# Designing a nanobody against a bacterial Mrr domain

A histidine sits on a helix of this target, in a region where helices, strands and loops meet. The target is a bacterial protein containing a type IV restriction endonuclease Mrr domain, and the sequence may cover just one domain of it. The binder is a nanobody (VHH). All structures and binding effects here are computed, not measured, and may be mistaken.

Target sequence: MIPPFEFENWAVIALGGVPNTVQVGDMGIDGRIFPVGTRPQDQHSMFAGDWFPVQVKQQDRVGRPDIDSFEVVMEREDRPRGFFVAFSFTSDAVSECAAFHRRTNRLIKLITVQEILDEQHVQKM

Starting nanobody: QVQLQESGGGLVQAGGSLRLSCAASGSVSGFEALTWYRQAPGKQREWVATMFSDLPDDYASSVEGRFTLSRDNAKNTVYLQMNSLKPEDTAVYYCNLWDLIDQYWGQGTQVTVSS

Computed backbone of the complex, before any changes:
């Protein structure tokens, strides 16, 4: 097993995001994706709401409870799109993402580690 | 720079059918979700149905079984087939597209169902 912080950083970087500079256990954000033209060092774009949270779990069969927790993060940060990376997801996790969008018009994209390794995640990004 | 154009609205008798189209043009950077909303006069905008790229289609309970989403990838168009229309379905129907980065709205198409 790869240490969790190194695994999280690898996954965030593989998606083209910026990992956290420190570990934060209760924030629920392992990294951030900045859309094209919105770099972290550009202070004006940082206030334009131009980032998407990434959460990473080194775990199989991530289920609805983990999705529920990420929903809270997305609502707290008022983010319209977020990315969740894991080895696999349950059907209830998938269904909850659809229900979340129905309620809030917010998108959670579920990406597996295998999709990243096969470079198929770009279809979801 | 995506632009959405709804079409297919009109006047129809109760029990009739219409097919709405939402055509996307411009530099679409992917297809994540396309959602139909509707708004009747004096009411808040109501969610109707969503087609996801990687999740099952989802429908409001008021339209499930009567409305069906479909897609023509060659035309960058999503359709909403509306059957067994009721006067309560009268509204301006809007499509919303989430691509990989942003969301876009169409201008809306009027559906009027007479009794």
């Amino acid at each position: 097993m790869i240490p969790p912080f190194e695994f999280e950083n690898w996954a965030v970087i593989a998606l083209g995001g910026v990992p956290n500079t420190v570990q934060v256990g209760d924030m629920g954000i392992d990294g951030r994706i900045f859309p094209v033209g919105t770099r972290p060092q550009d202070q004006h774009s940082m206030f334009a709401g131009d980032w998407f949270p990434v959460q990473v779990k080194q775990q199989d069969r991530v289920g609805r409870p983990d999705i529920d927790s990420f929903e809270v993060v997305m609502e707290r940060e008022d983010r319209p799109r977020g990315f969740f990376v894991a080895f696999s997801f349950t059907s209830d996790a998938v269904s909850e993402c659809a229900a979340f969008h129905r309620r809030t018009n917010r998108l959670i994209k579920l990406i597996t580690v295998q999709e990243i390794l096969d470079e198929q995640h770009v279809q979801k990004m | 720079q995506v632009q959405l154009q709804e079409s297919g609205g009109g006047l129809v008798q109760a029990g009739g059918s219409l097919r709405l189209s939402c055509a996307a043009s411009g530099s679409v950077s992917g297809f994540e979700a396309l959602t139909w909303y509707r708004q009747a006069p004096g009411k808040q905008r109501e969610w109707v149905a969503t087609m996801f790229s990687d999740l099952p289609d989802d429908y409001a309970s008021s339209v499930e079984g009567r409305f069906t989403l479909s897609r023509d990838n060659a035309k960058n168009t999503v359709y909403l087939q509306m059957n067994s229309l009721k006067p309560e379905d009268t509204a301006v129907y809007y499509c919303n597209l989430w691509d990989l980065i942003d969301q876009y709205w169409g201008q809306g198409t009027q559906v009027t169902v007479s009794s």

Numbering runs sequentially along each chain and follows no antibody scheme. Each trial alters the parent sequence, meaning the best design up to that point, and is compared with it.

## The binder's CDR2 and CDR1 loops

### Trial 1: What does F52N+S53A do in CDR2?

Prediction: The pair is expected to hurt binding. It trades an aromatic ring for a small polar amide and removes a neighboring hydroxyl. Neither the starting design nor the variant can be placed reliably on the target, so contacts offer no explanation. The parent sequence stays.

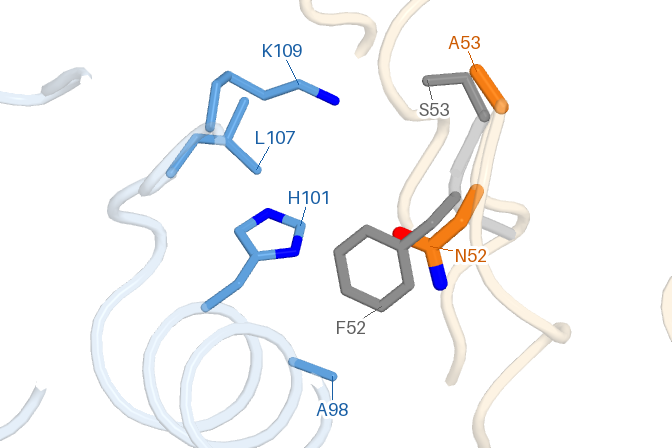
F52N+S53A near target Ala98, His101, Leu107 and Lys109, with old side chains gray, new ones orange and target residues blue. Here and below, any dashes link polar atoms that lie close in one sampled model; the text goes by what most predictions agree on, which may be fewer bonds.

### Trial 2: How does D58E fare in CDR2?

Prediction: This substitution is expected to reduce affinity and is dropped. Glutamate keeps the negative charge but carries it one carbon farther out. With the binder's position still uncertain, the cost cannot be traced to a contact.

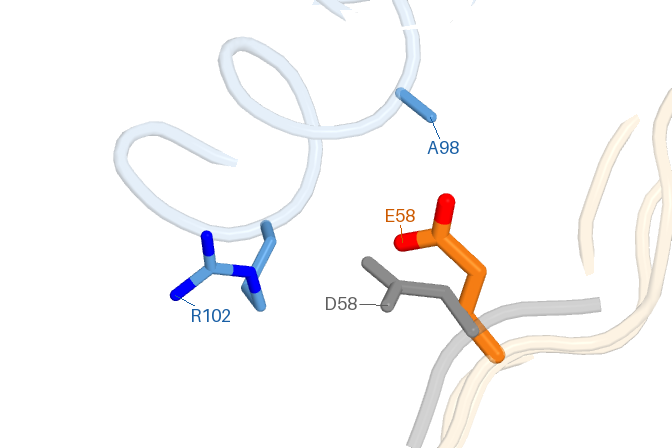
D58E with target Ala98 and Arg102.

### Trial 3: What follows from F52H+L55E in CDR2?

Prediction: Together they are expected to hurt. Two hydrophobic side chains become polar, one of them charged. Lost nonpolar surface could be the reason, but there is no dependable model of the complex to check. Neither is kept.

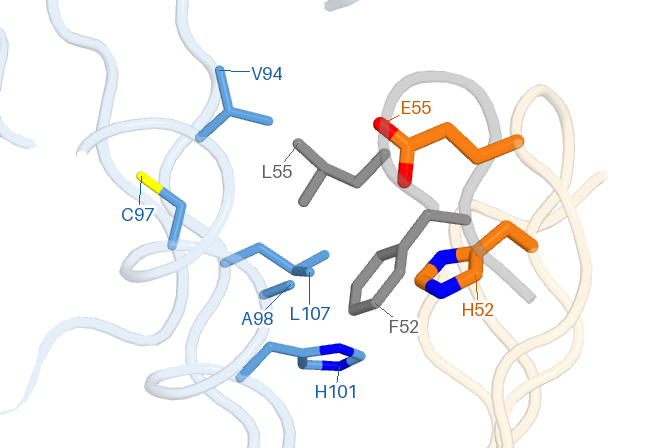
F52H+L55E with target Val94, Cys97, Ala98, His101 and Leu107.

### Trial 4: What about D54N+D58E, also in CDR2?

Prediction: The combination is expected to reduce affinity and is set aside. Neutralizing binder Asp54 does not make up for the longer acid at 58, and the binding arrangement remains unresolved.

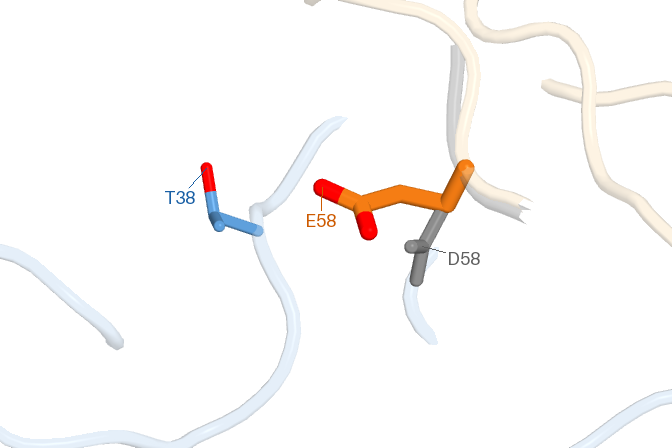
D58E with target Thr38, the old binder laid onto the new pose.

### Trial 5: How does CDR1 respond to A33I?

Prediction: Isoleucine is expected to hurt here, so alanine stays. A methyl group becomes a bulky branched side chain. Crowding is conceivable, though neither version docks clearly enough to show it.

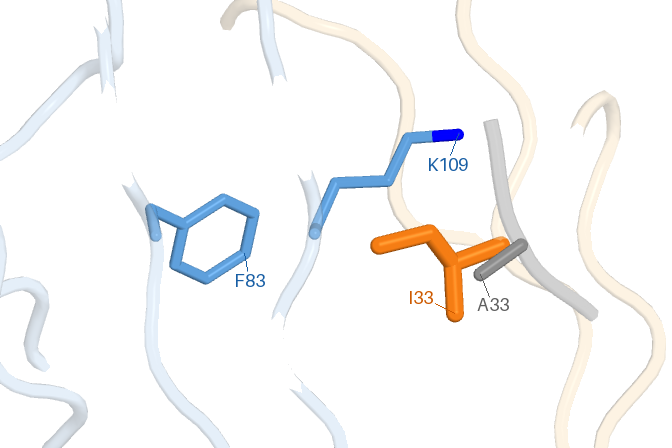
A33I with target Phe83 and Lys109, the old binder laid onto the new pose.

## CDR3 and its neighboring loops

### Trial 6: What happens with E32M+D99L?

Prediction: These substitutions are expected to reduce affinity and are discarded. Acids in CDR1 and CDR3 give way to hydrophobic side chains. No trustworthy placement emerges, and the effects of the two cannot be separated.

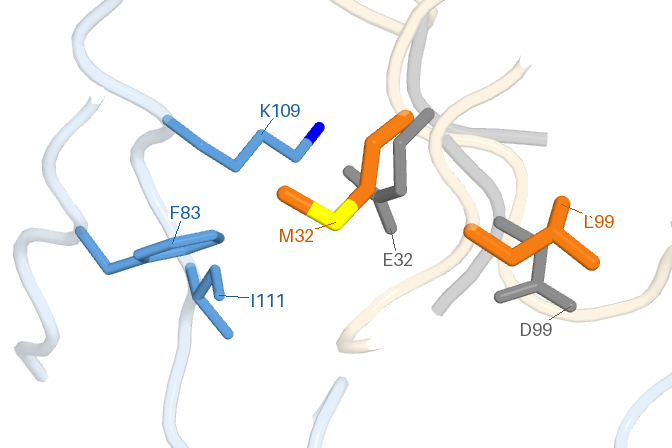
E32M+D99L with target Phe83, Lys109 and Ile111, the old binder laid onto the new pose.

### Trial 7: What happens with D54Y+I101W?

Prediction: These substitutions are expected to enhance affinity, and the variant becomes the parent sequence. Where the old residues had no assignable partners, a defined interface now appears. Binder Trp101 in CDR3 rests against target Ile33 and Phe52, hydrophobic strand residues that suit a broad ring. Binder Tyr54 in CDR2 only grazes target Leu107 and Ile108. The tryptophan's contacts look more substantial, but either substitution could be responsible.

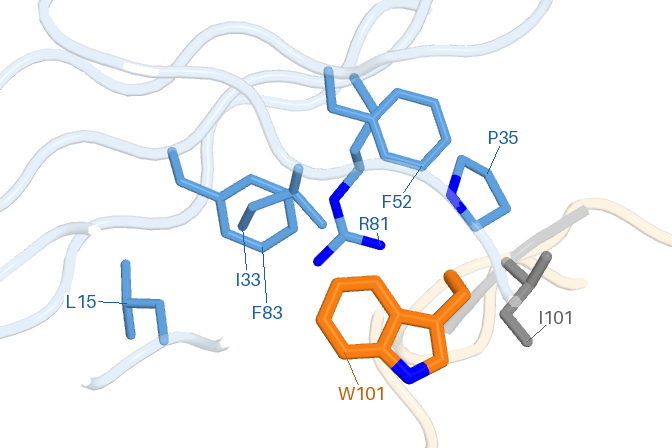
I101W with target Leu15, Ile33, Pro35, Phe52, Arg81 and Phe83.

### Trial 8: Does E32D matter in CDR1?

Prediction: It is expected to help and is carried forward. Both glutamate and aspartate lie against target Arg81 and Lys109 and form salt bridges with them, as suits an acid facing basic residues. Elsewhere, binder Phe52 gains contact with target Leu107. The shorter side chain may let the binder settle closer while keeping the charge pairing.

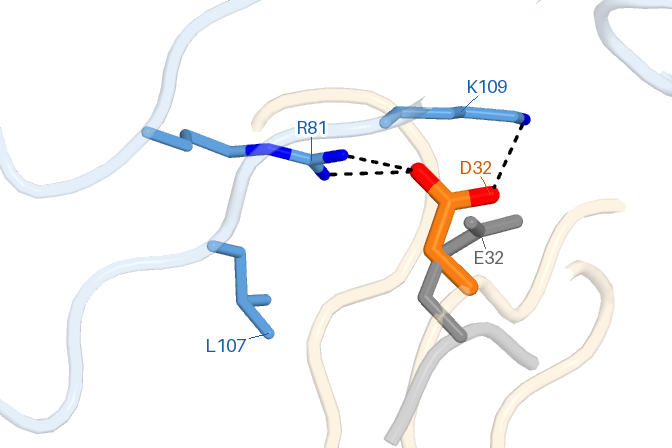
E32D with target Arg81, Leu107 and Lys109.

### Trial 9: What does F52N do on its own?

Prediction: It is expected to reduce affinity sharply. In the parent sequence, binder Phe52 lies across target His101 on the helix and Leu107 on a strand. With asparagine, the complex can no longer be modelled with confidence. A small polar amide probably cannot replace the ring's contact with both surfaces, and phenylalanine is retained.

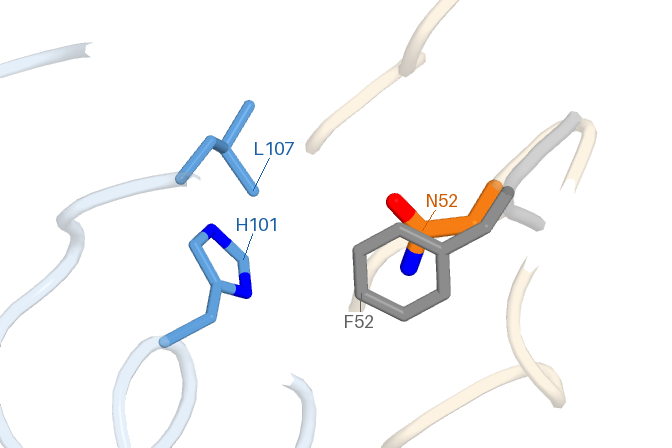
F52N with target His101 and Leu107.

### Trial 10: How does D32S+A33R fare in CDR1?

Prediction: This pair is expected to hurt badly and is rejected. Binder Asp32 had paired with target Arg81 and Lys109, while Ala33 sat against target Leu107. The variant has no reliable placement. Removing an acid and adding a long positive side chain beside a basic patch could each be costly, and this trial cannot divide the blame.

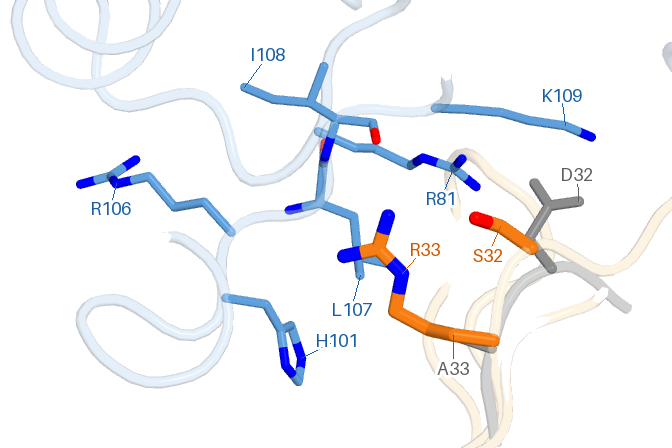
D32S+A33R with target Arg81, His101, Arg106, Leu107, Ile108 and Lys109, the variant laid onto the earlier design's pose.

### Trial 11: What is the effect of Y54S+W98F?

Prediction: The two are expected to reduce affinity, leaving the parent sequence unchanged. Binder Tyr54 in CDR2 had come to rest along target Ile108 and Lys109, whereas serine holds no lasting contact. In CDR3, phenylalanine keeps Trp98's contacts with target Arg81 and Leu107 but loses Pro80.

Binder Phe52 also leaves target Leu107, and binder Leu55 leaves target Cys97. New contacts, from binder Thr35 to target His101 and a hydrogen bond from binder Gln103 to target Asn105, apparently do not compensate for the smaller side chains.

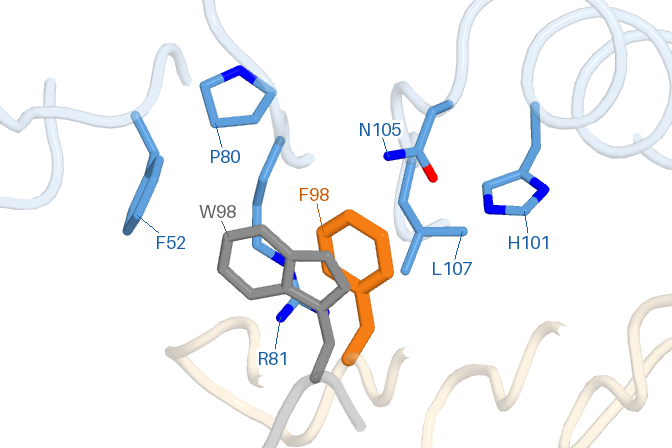
W98F with target Phe52, Pro80, Arg81, His101, Asn105 and Leu107.

### Trial 12: What is the effect of L100W in CDR3?

Prediction: Tryptophan is expected to enhance affinity and joins the parent sequence. Leucine touched target Val122 and made a backbone hydrogen bond to target Arg81. The larger ring keeps Val122 and reaches target Leu15, Ile33, Phe83, Lys109, Ile111 and His121, also hydrogen bonding to the backbone of Leu15. It seems to fill a largely hydrophobic pocket that leucine left open.

Elsewhere, binder Trp101 gains target Phe34, and framework Arg71 hydrogen bonds to the backbone of target Lys124.

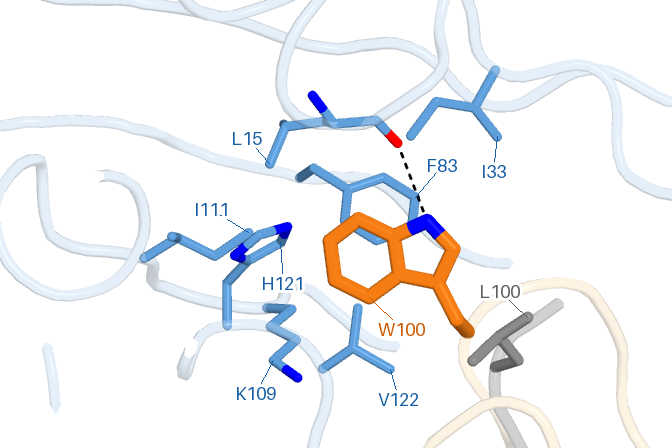
L100W with target Leu15, Ile33, Phe83, Lys109, Ile111, His121 and Val122.

## Around the target's strands and C-terminal tail

### Trial 13: How does F31E+T35L fare in CDR1?

Prediction: A large penalty is expected, and the parent sequence stands. Binder Phe31 lay against target Met125 and shared a backbone hydrogen bond with target Gln123, while glutamate has no stable partner. Leucine at 35 touches target His101, as threonine did.

Hydrogen bonds from binder Tyr37, Arg71 and Asp99 to target Asn105, Lys124 and Arg81, respectively, disappear. Binder Trp47 and Thr50 gain contacts with target His101, and binder Asp32 with target Arg81. This reshuffling suggests a shifted binder, which either substitution might cause.

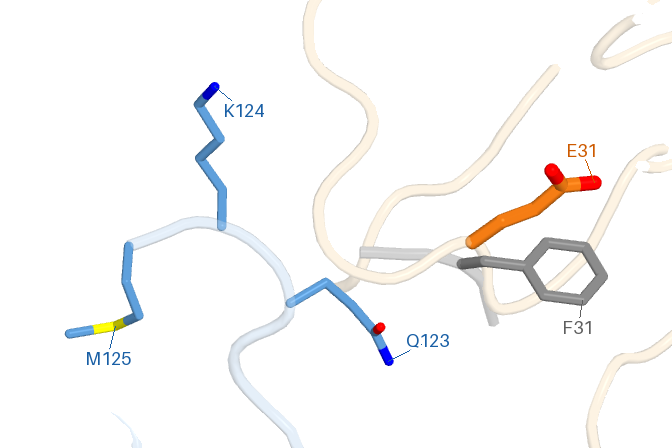
F31E with target Gln123, Lys124 and Met125.

### Trial 14: How does L55I+W101L fare?

Prediction: The pair is expected to help and is adopted. In CDR2, isoleucine covers the same helix residues as leucine, target Val94, Cys97 and Ala98. In CDR3, Leu101 keeps target Ile33 and Pro35, gives up Phe34, and reaches target Phe52 and Phe83. The smaller side chain may nestle better among these rings, though its effect is not isolated.

Binder Asp32 gains packing against target Arg81. Meanwhile, binder Asp99 loses its backbone hydrogen bond to that arginine, and binder Trp100 loses its hydrogen bond to target Leu15 and its contact with target Lys109. The contacts therefore explain the gain only in part.

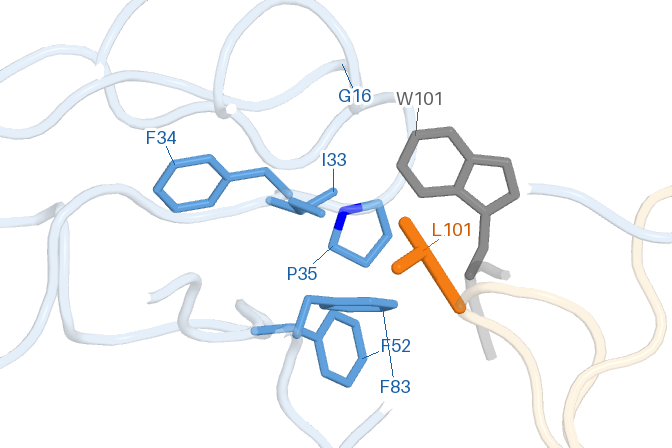
W101L with target Gly16, Ile33, Phe34, Pro35, Phe52 and Phe83.

### Trial 15: Does S29R matter in CDR1?

Prediction: It is expected to leave affinity about the same, so serine stays. Serine only brushes target Val122 and Lys124, and arginine adds an equally faint touch on Gln123. The position is probably too peripheral for size or charge to count for much.

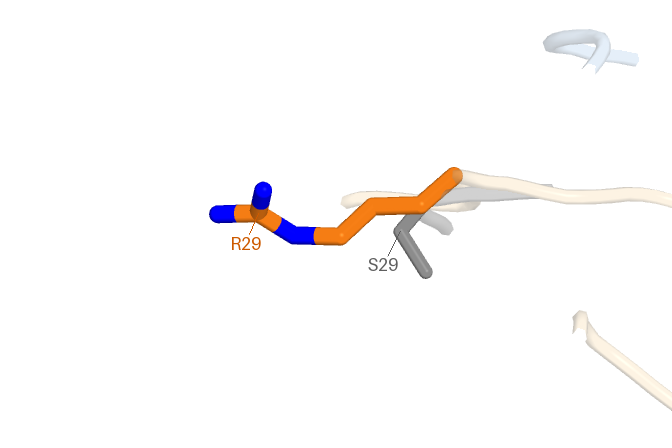
S29R, with no target residue close enough to be drawn.

### Trial 16: What does A33V do in CDR1?

Prediction: Little change in binding is expected, and valine is not adopted. Like alanine, it sits against target Leu107. Binder Trp47 gains target His101 and binder Met51 gains target Met125. In exchange, binder Val28, Asp32 and Trp100 lose packing against target Met125, Arg81 and Leu15, respectively. These shifts may roughly cancel.

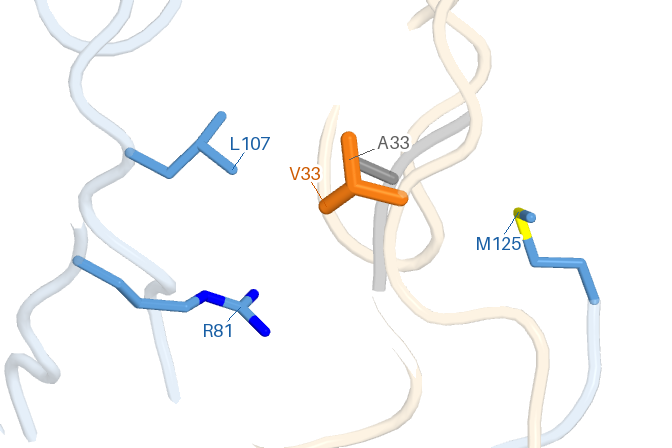
A33V with target Arg81, Leu107 and Met125.

### Trial 17: What does F31I do in CDR1?

Prediction: Isoleucine is expected to make little difference, and phenylalanine remains. The backbone hydrogen bond to target Gln123 and the contact with target Met125 both go, and binder Val28 also leaves Met125. These tail contacts thus seem dispensable. Their loss alone is unlikely to explain trial 13, where the added charge or T35L may have mattered more.

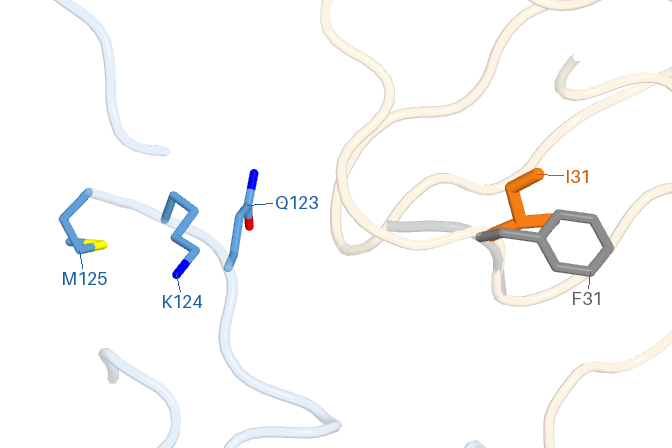
F31I with target Gln123, Lys124 and Met125.

## The whole interface

The best design overall comes from trial 14 and differs from the start by E32D+D54Y+L55I+L100W+I101L. It is predicted to bind far better than the starting nanobody, with a confidently modelled interface.

Final nanobody: QVQLQESGGGLVQAGGSLRLSCAASGSVSGFDALTWYRQAPGKQREWVATMFSYIPDDYASSVEGRFTLSRDNAKNTVYLQMNSLKPEDTAVYYCNLWDWLDQYWGQGTQVTVSS

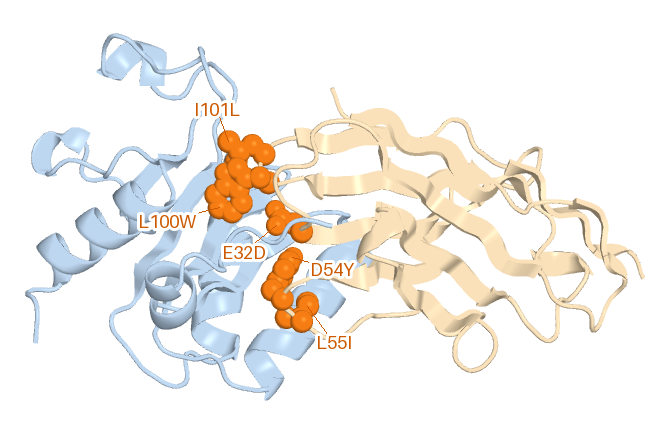
The final complex, with the target pale blue, the binder pale orange and side chains that differ from the start as orange spheres.

## What this target wants from a binder

The predictions favor a hydrophobic CDR3 against the target's strands. Binder Trp100 fills the pocket formed by target Leu15, Phe83, Ile111, His121 and Val122. Beside it, binder Leu101 meets target Ile33, Pro35, Phe52 and Phe83, and binder Trp98 covers target Pro80, Arg81, Leu107 and Phe52.

In CDR1, they favor an acid at 32, preferably aspartate, facing target Arg81 and Lys109. A small nonpolar residue at 33, alanine or valine, suits target Leu107.

In CDR2, they favor phenylalanine at 52 across target His101 and Leu107, and a branched hydrophobic residue at 55 on the helix. Binder Tyr54 lies along target Ile108 to Leu110 and hydrogen bonds to the backbone of Ile108, while binder Asp58 forms a salt bridge with target Arg102. Binder positions 29 and 31, by the target's tail, appear more forgiving.

The clearest thing to avoid is asparagine in place of binder Phe52. The predictions also disfavor D32S+A33R, F31E+T35L and Y54S+W98F, each judged only as a pair. D58E and A33I call for caution too, although both were tried only before the binder had a settled position on the target.